# Mutating a minibinder against a restriction-modification specificity protein

The target is a bacterial type I restriction modification DNA specificity domain-containing protein.

Target sequence: MQKLRFNKYKEGYRKLKLQDLLINHSVKNKNLQVLLVESISNKHGFIKQEEQFEDRVIASKDLTNYTVIDDCTFAYNPSRLNVGSIAYKERGKERSVVSPLYVCFKTNEKLEDSYLWYWFQTSQFNRQRELFTEGGVRDSLSFTNLKELQILLPINKEQIKIGSSIEILF

Starting minibinder: MLSKKEIVDLLVEAGKAVLKGDKKAAKKATKKAKKAIKEIKGADAYDEKKVDHIIYHNLFIPVKDSGTADPSTAKEVLDQILNA

Structure prediction before any mutation:
């Protein structure tokens, strides 16, 4: 029973590395056009940094090195991805900037954002992540290592169906 | 020179102060931890801005999210700083 269902899914699915699907996003705030500073909470996604206890007042001059987060941008804390320190900027939300410590990326046309958001919550992702961090010393997942992970990718129409199901659960 | 355990204890103290909203106590404990870290790394390898970012994003935010100043989190932060 289980084997027959997996075989049918495999016929409709491609196995791809994230390196073929993700686009590095490193746009800096050089002109200081963006003043909203956000951080990533594993509970709430993007949060205003002004609502957090700050360890230092971030002078506006320091914001030139921050990464601009615009529509459809993913950002994660590479040291805390295992506890869900990842966020997504939905289309139409106010642009922000985040610390250069965060890894930021976008997807290409083959990968729907809602499907990727769902996939980060699956055992497929978590098992692979654990293999990269196995050995005890590191719980960090660099963008280089993230790009090596493999995702089972259906056609875009199916990706949208699956991604819409997980949004209902939020 | 403080041991790694003593620095972890200072980072836990800073995290507890953050939970209480006690900015003065948090700054004091953080300053002590950073001084000890600088002594271990040496002035040439010590990047204060990077250390400040690691403490805020990997200790203070997680402490507020979880509601606890977990010593294992503080140890991971120290290890990250020392390897940076």
């Amino acid at each position: 029973m289980q084997k027959l269902r997996f075989n049918k899914y495999k016929e409709g699915y491609r196995k791809l590395k994230l390196q073929d699907l993700l686009i590095n996003h490193s746009v800096k705030n050089k002109n200081l056009q963006v003043l909203l500073v956000e951080s990533i909470s594993n509970k709430h996604g993007f949060i205003k940094q002004e609502e957090q206890f700050e360890d230092r007042v971030i002078a506006s001059k320091d914001l030139t090195n921050y990464t601009v987060i615009d529509d459809c941008t993913f950002a994660y804390n590479p040291s805390r991805l295992n506890v869900g320190s990842i966020a997504y900027k939905e289309r139409g939300k106010e642009r922000s900037v985040v610390s250069p410590l965060y890894v930021c990326f976008k997807t290409n046309e083959k990968l729907e954002d809602s499907y990727l958001w769902y996939w980060f919550q699956t055992s497929q992702f978590n098992r692979q992540r654990e293999l990269f961090t196995e050995g005890g010393v590191r719980d960090s997942l660099s963008f280089t290592n993230l790009k090596e992970l493999q995702i089972l990718l259906p056609i875009n129409k199916e990706q949208i169906k699956i991604g819409s199901s997980i949004e209902i659960l939020f | 020179m403080l041991s790694k355990k003593e620095i972890v204890d200072l980072l836990v103290e800073a995290g507890k102060a953050v939970l209480k909203g006690d900015k003065k106590a948090a700054k004091k404990a953080t300053k002590k931890a950073k001084k000890a870290i600088k002594e271990i790394k040496g002035a040439d390898a010590y990047d204060e801005k990077k250390v400040d970012h690691i403490i805020y994003h990997n200790l203070f935010i997680p402490v507020k999210d979880s509601g606890t100043a977990d010593p294992s989190t503080a140890k991971e932060v120290l290890d990250q700083i020392l390897n940076a």

All structures and outcomes here are computed from models of the binding interface, not measured.

## Helix 4 and the middle of helix 3

Glu76Tyr, in the binder's helix 4, sharply decreases predicted affinity relative to the starting design, which serves as the template, the best design so far. Glu76 has no stable contact with the target, yet the tyrosine mutant cannot be placed reliably. A bulky ring may be hard to accommodate here, but no lost contact explains the result.

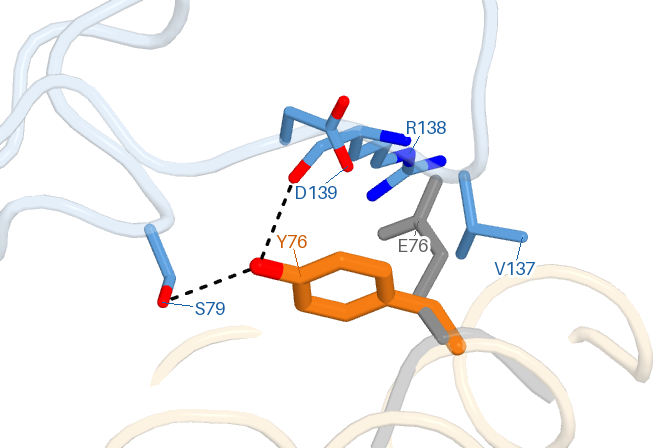
Glu76Tyr, with the old side chain in gray, the new one in orange, and target Ser79, Val137, Arg138 and Asp139 in blue. Only one of the repeated predictions is pictured each time, with dashes for its possible hydrogen bonds; only those that persist from model to model count as bonds in the text.

With His57Leu in helix 3, predicted affinity falls steeply. The histidine rests against target Ser99 and Tyr102 and hydrogen bonds to Tyr102, whereas the mutant has no dependable binding geometry. Leucine offers neither a flat ring nor a hydrogen-bonding group, which suggests that this site needs more than hydrophobic bulk.

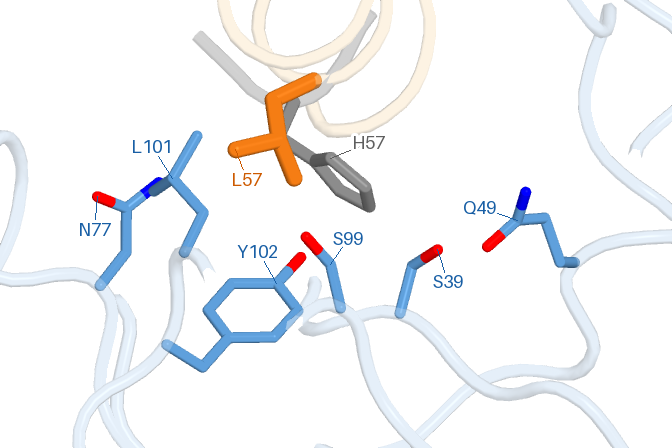
His57Leu overlaid on the template's pose, with target Ser39, Gln49, Asn77, Ser99, Leu101 and Tyr102.

Glu76Ser leaves predicted affinity about the same, and the template keeps its glutamate. Neither side chain engages the target consistently. Since serine also removes the negative charge, the earlier loss with tyrosine more likely reflects the ring's size or character.

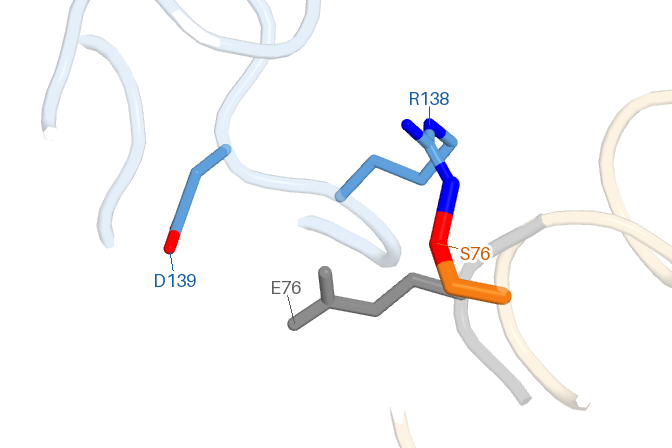
Glu76Ser, shown with target Arg138 and Asp139.

The double mutant Asn58Val + Glu76Lys brings a large decrease in predicted affinity. In the template, Asn58 of helix 3 hydrogen bonds to Asn77 on a target strand; the mutant's placement is uncertain. Valine's side chain cannot form that bond, and lysine reverses the charge at binder position 76, so either mutation could be responsible.

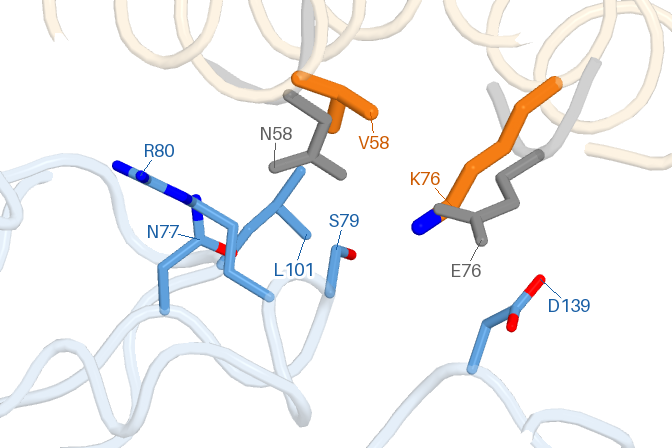
Asn58Val + Glu76Lys, with target Asn77, Ser79, Arg80, Leu101 and Asp139.

## Helix 3 and the target's Phe53 loop

Phe60Trp + Lys64Phe, both in helix 3, lowers predicted affinity greatly. Binder Phe60 lies against target Phe53, while Lys64 only grazes target Gln52 and Phe53. The mutant yields no trustworthy arrangement of the complex. The added aromatic bulk may crowd this loop, although the effects of the two mutations cannot be separated.

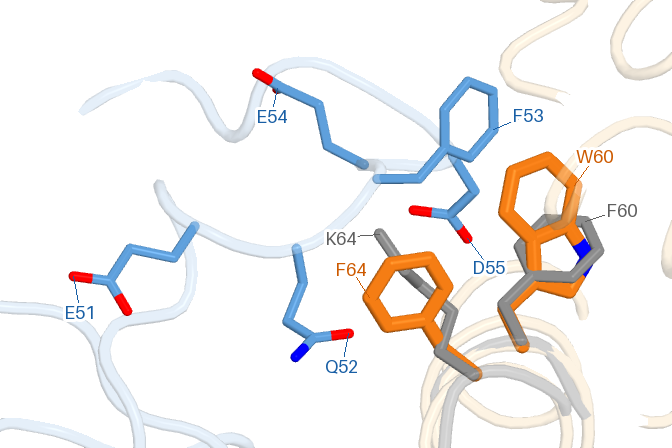
Phe60Trp + Lys64Phe overlaid on the template's pose, with target Glu51, Gln52, Phe53, Glu54 and Asp55.

Tyr56Gln decreases predicted affinity, so the starting design remains the template. The tyrosine in helix 3 leans on target Gln49 and Phe53, and with glutamine the binder's position becomes uncertain. Glutamine can still hydrogen bond, so the missing feature is probably the broad aromatic surface.

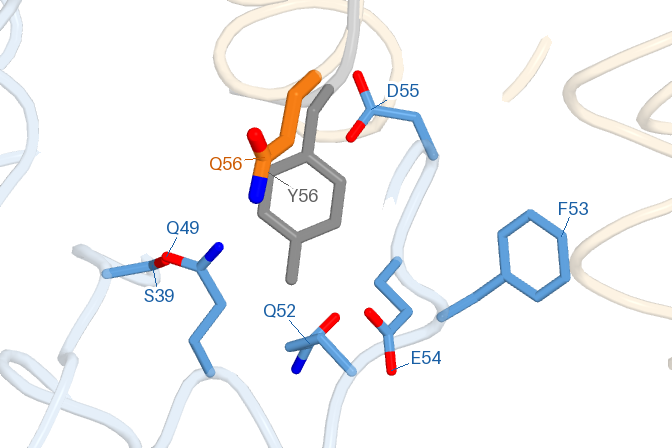
Tyr56Gln overlaid on the template's pose, with target residues including Gln49, Gln52 and Phe53.

## Polar side chains on helices 2 and 3

His53Asp increases predicted affinity and becomes the template. This helix 3 histidine sits against target Tyr66 and hydrogen bonds to target Ser99. Aspartate gives up the packing but keeps the bond. A short carboxylate is a good acceptor for a serine hydroxyl, which may make it the better partner here.

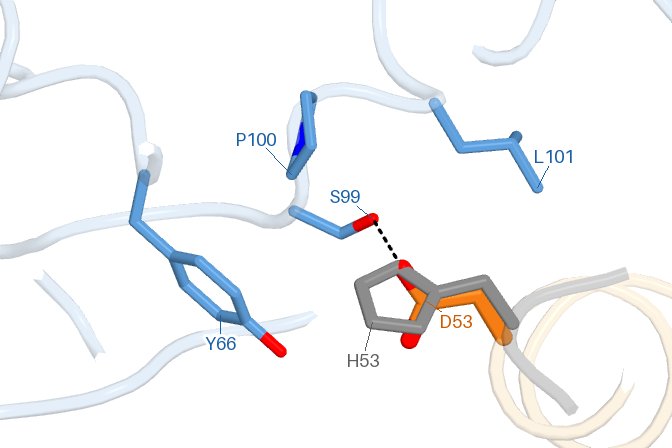
His53Asp among target Tyr66, Ser99, Pro100 and Leu101.

Adding Lys27Asn in helix 2 raises predicted affinity, and the mutation is carried forward. The lysine lies against target Asp55, whereas the shorter, neutral asparagine meets target Arg56. Elsewhere, binder Val18 and Lys23 gain packing against target Phe53, and binder His57 against target Leu101. The benefit may therefore come from a closer overall fit as much as from the asparagine itself.

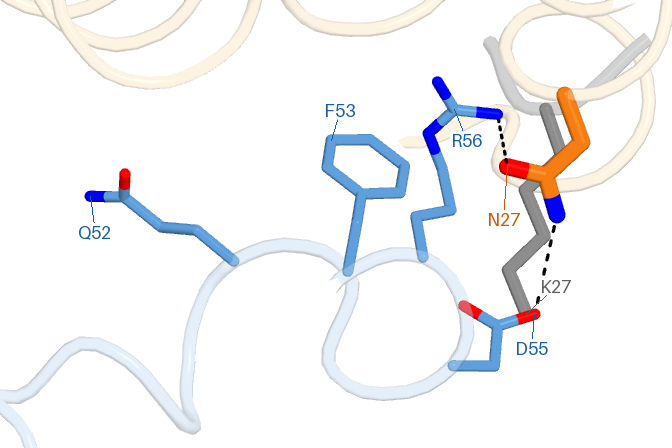
Lys27Asn beside target Gln52, Phe53, Asp55 and Arg56.

With Lys49Gln + Asp65Glu, toward opposite ends of helix 3, predicted affinity increases, and both mutations enter the template. Binder Lys49 forms a salt bridge with target Asp62. Glutamine instead hydrogen bonds to that residue's backbone and both touches and hydrogen bonds to target Ser60.

At binder position 65, glutamate keeps aspartate's packing against target Asn42 and the bond to its backbone, loses the bonds to target Ser41 and Lys43, and adds a salt bridge with target Arg80. Its extra methylene plausibly supplies the reach. Binder Asp53 also gains a hydrogen bond to target Tyr66, while binder Val18 and Lys23 leave target Phe53. Neither mutation can take the credit alone.

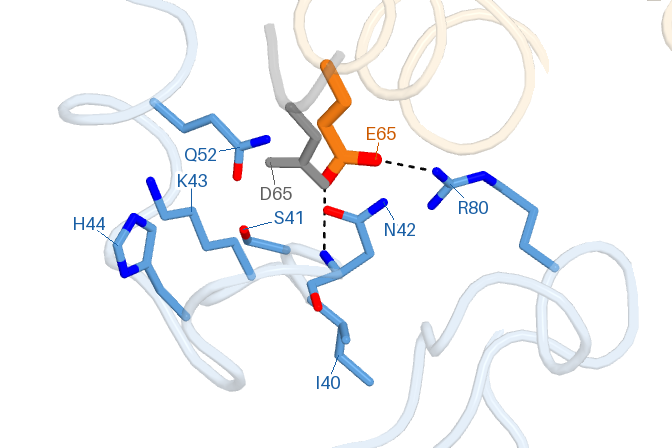
Asp65Glu, with target residues including Ser41, Asn42, Lys43 and Arg80.

## Packing near target Gln52, Phe53 and Arg80

Ala26Met + Pro62Gly gives an increase in predicted affinity and is adopted as the template. In helix 2, Ala26 only brushes target Val57, whereas the longer methionine settles against target Gln52. In helix 3, Pro62 rests on target Arg80, which glycine hardly reaches. The new methionine contact may help, as may removing a rigid proline from a helix, but the pair does not reveal which matters.

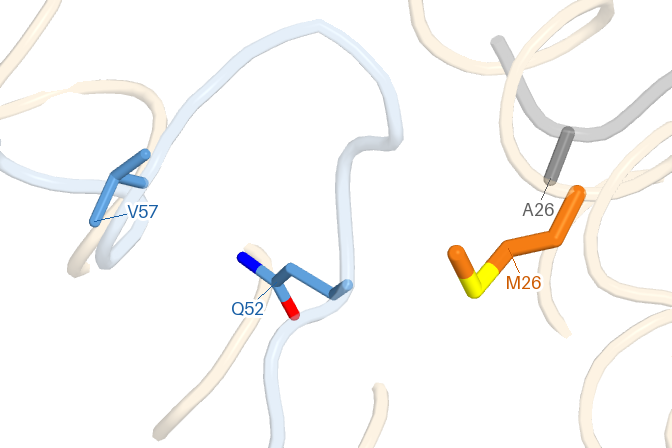
Ala26Met, shown with target Gln52 and Val57.

Thr30Ser makes no appreciable difference to predicted affinity and is not kept. Both side chains contact target Phe53 from helix 2, and in the mutant binder Ile55 also meets that ring. Threonine's methyl group thus appears dispensable.

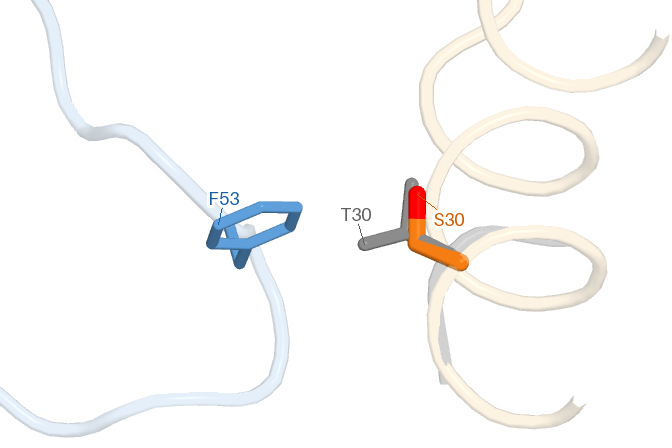
Thr30Ser next to target Phe53.

## Helix 3 near target Tyr102, Asn77 and Asn42

For His57Thr, predicted affinity decreases. In the current template, the histidine nestles among target Ser39, Ser99, Leu101 and Tyr102, hydrogen bonds to Tyr102, and bonds through its backbone to target Asn77. Threonine retains only the packing with Leu101 and Tyr102, and binder Tyr56 loses target Gln49. New contacts from binder Val18, Lys23 and Thr30 apparently do not compensate. Together with the leucine mutant, this suggests that the site favors histidine's combination of ring shape and polarity.

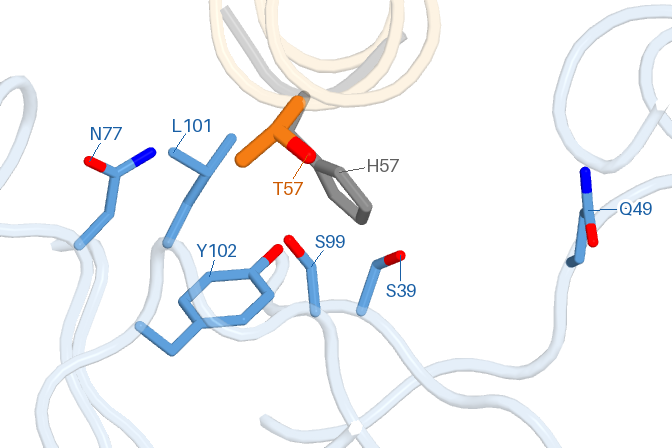
His57Thr among target Ser39, Gln49, Asn77, Ser99, Leu101 and Tyr102.

Lys31Ser + Asn58Leu causes a steep drop in predicted affinity. Lys31 in helix 2 has no consistent partner, and serine only skims target Val57. Leucine at binder position 58 trades the hydrogen bond to target Asn77 for packing against target Ser79. Binder Gln80 gains a hydrogen bond to that serine, and binder Val18 meets target Phe53. The lost Asn77 bond is the likelier cause, in keeping with the earlier valine mutant, though both carry a second mutation.

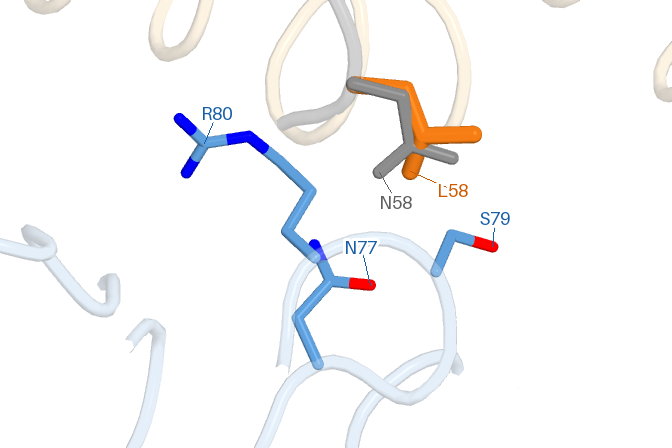
Asn58Leu, with target Asn77, Ser79 and Arg80.

Glu65Ala strongly decreases predicted affinity. The glutamate's hydrogen bonds and packing with target Asn42 disappear along with its salt bridge to target Arg80, and alanine makes only a backbone hydrogen bond to target Lys43. Binder Gln49 also loses its packing against target Asp62, as does binder Tyr56 against target Gln49, although binder Val18 picks up target Phe53. This single mutation shows that the side chain matters in the model, probably as a polar anchor for helix 3.

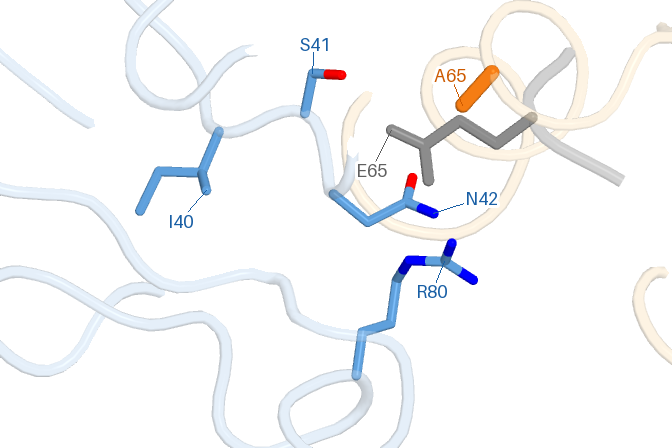
Glu65Ala, with target Ile40, Ser41, Asn42 and Arg80.

With Asp52Trp + Asn58Tyr in helix 3, predicted affinity is far lower, and the template stands. Binder Asp52 has only a glancing contact with target Phe53, and tryptophan an equally faint one with target Lys61. Tyrosine at position 58 loses the bond to target Asn77 and finds no stable replacement. The whole binder shifts: its His57 moves from target Ser99 and Leu101 toward Asn77, its Ile61 meets target Ser39, and its Glu65 stops packing against target Asn42. One or both large rings may be incompatible with the original fit.

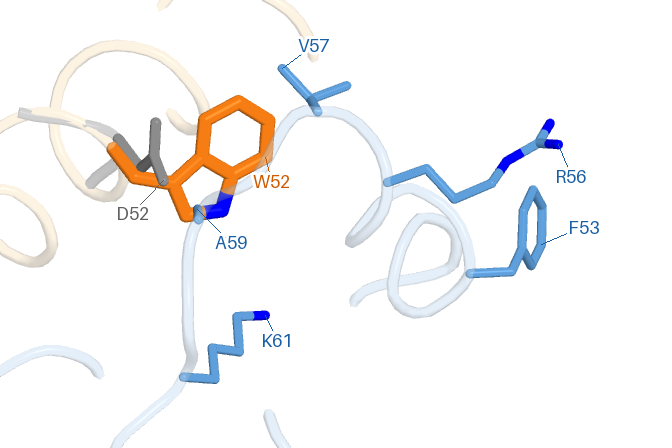
Asp52Trp, with target Phe53, Arg56, Val57, Ala59 and Lys61.

## The rim along target residues 52 to 56

Phe60Gln decreases predicted affinity and is set aside. In this template, binder Phe60 no longer holds a stable target contact, and glutamine only just reaches target Phe53. The contacts do not explain the loss; the ring may help support the binder's own fold.

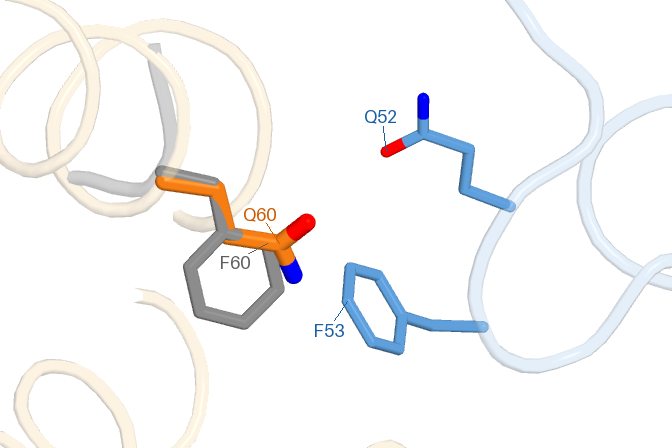
Phe60Gln beside target Gln52 and Phe53.

Lys24Glu leaves predicted affinity essentially unchanged, so the lysine stays. Neither residue at this helix 2 position makes a lasting contact with the target, which probably explains why a full charge reversal is tolerated.

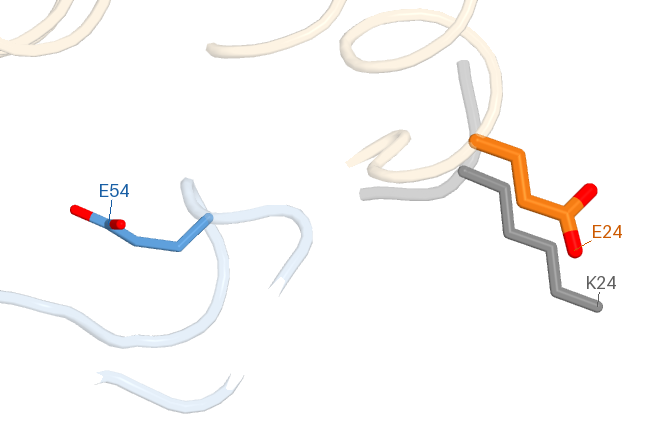
Lys24Glu, shown with target Glu54.

With Lys34Arg, also in helix 2, predicted affinity holds about level, and the template is retained. Lysine has no regular partner, while arginine forms a salt bridge with target Asp55, and binder Asp52 gains one with target Arg56. Ion pairs at an interface's edge compete with water, which may be why these bring no clear benefit.

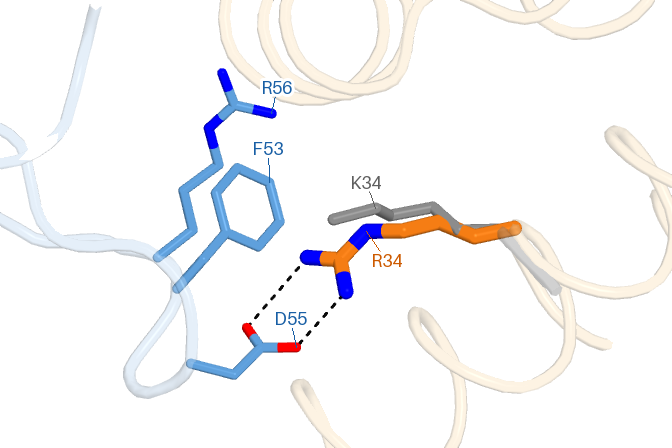
Lys34Arg, with target Phe53, Asp55 and Arg56.

## The interface as a whole

The best design carries Ala26Met + Lys27Asn + Lys49Gln + His53Asp + Pro62Gly + Asp65Glu. Its predicted affinity is far higher than that of the starting design, and its interface is modelled with confidence.

Final sequence: MLSKKEIVDLLVEAGKAVLKGDKKAMNKATKKAKKAIKEIKGADAYDEQKVDDIIYHNLFIGVKESGTADPSTAKEVLDQILNA

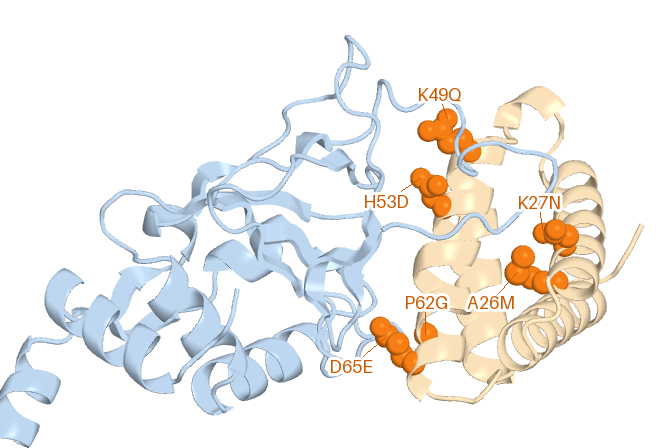
The final complex, with the target in pale blue, the binder in pale orange, and side chains that differ from the start as orange spheres.

The predictions favor an interface carried by helix 3, with polar side chains matched to their partners in length and shape. At its center, they favor histidine at binder position 57 against target Ser99, Leu101 and Tyr102, aspartate at 53 to accept hydrogen bonds from target Tyr66 and Ser99, and probably asparagine at 58 for target Asn77. Glutamate at 65 links target Asn42 and Arg80, and tyrosine at 56 supplies an aromatic surface for target Gln49 and Gln52. Phenylalanine is preferred to glutamine at 60, for reasons the contacts leave open.

Helix 2 covers target Gln52 and Phe53, with asparagine favored over lysine at binder position 27 and either threonine or serine accepted at 30. Binder Met26, Gln49 and Gly62 belong to favorable pairs of mutations, so their individual worth is unknown.

The predictions disfavor leucine or threonine at binder position 57, glutamine at 56, alanine at 65, and every tested mutant that replaces Asn58. Each mutant that introduces a large aromatic residue, whether at 76, at 60 and 64, or at 52 and 58, fares much worse. Glutamate at 24, arginine at 34 and serine at 76 are tolerated, but offer no clear gain in predicted affinity.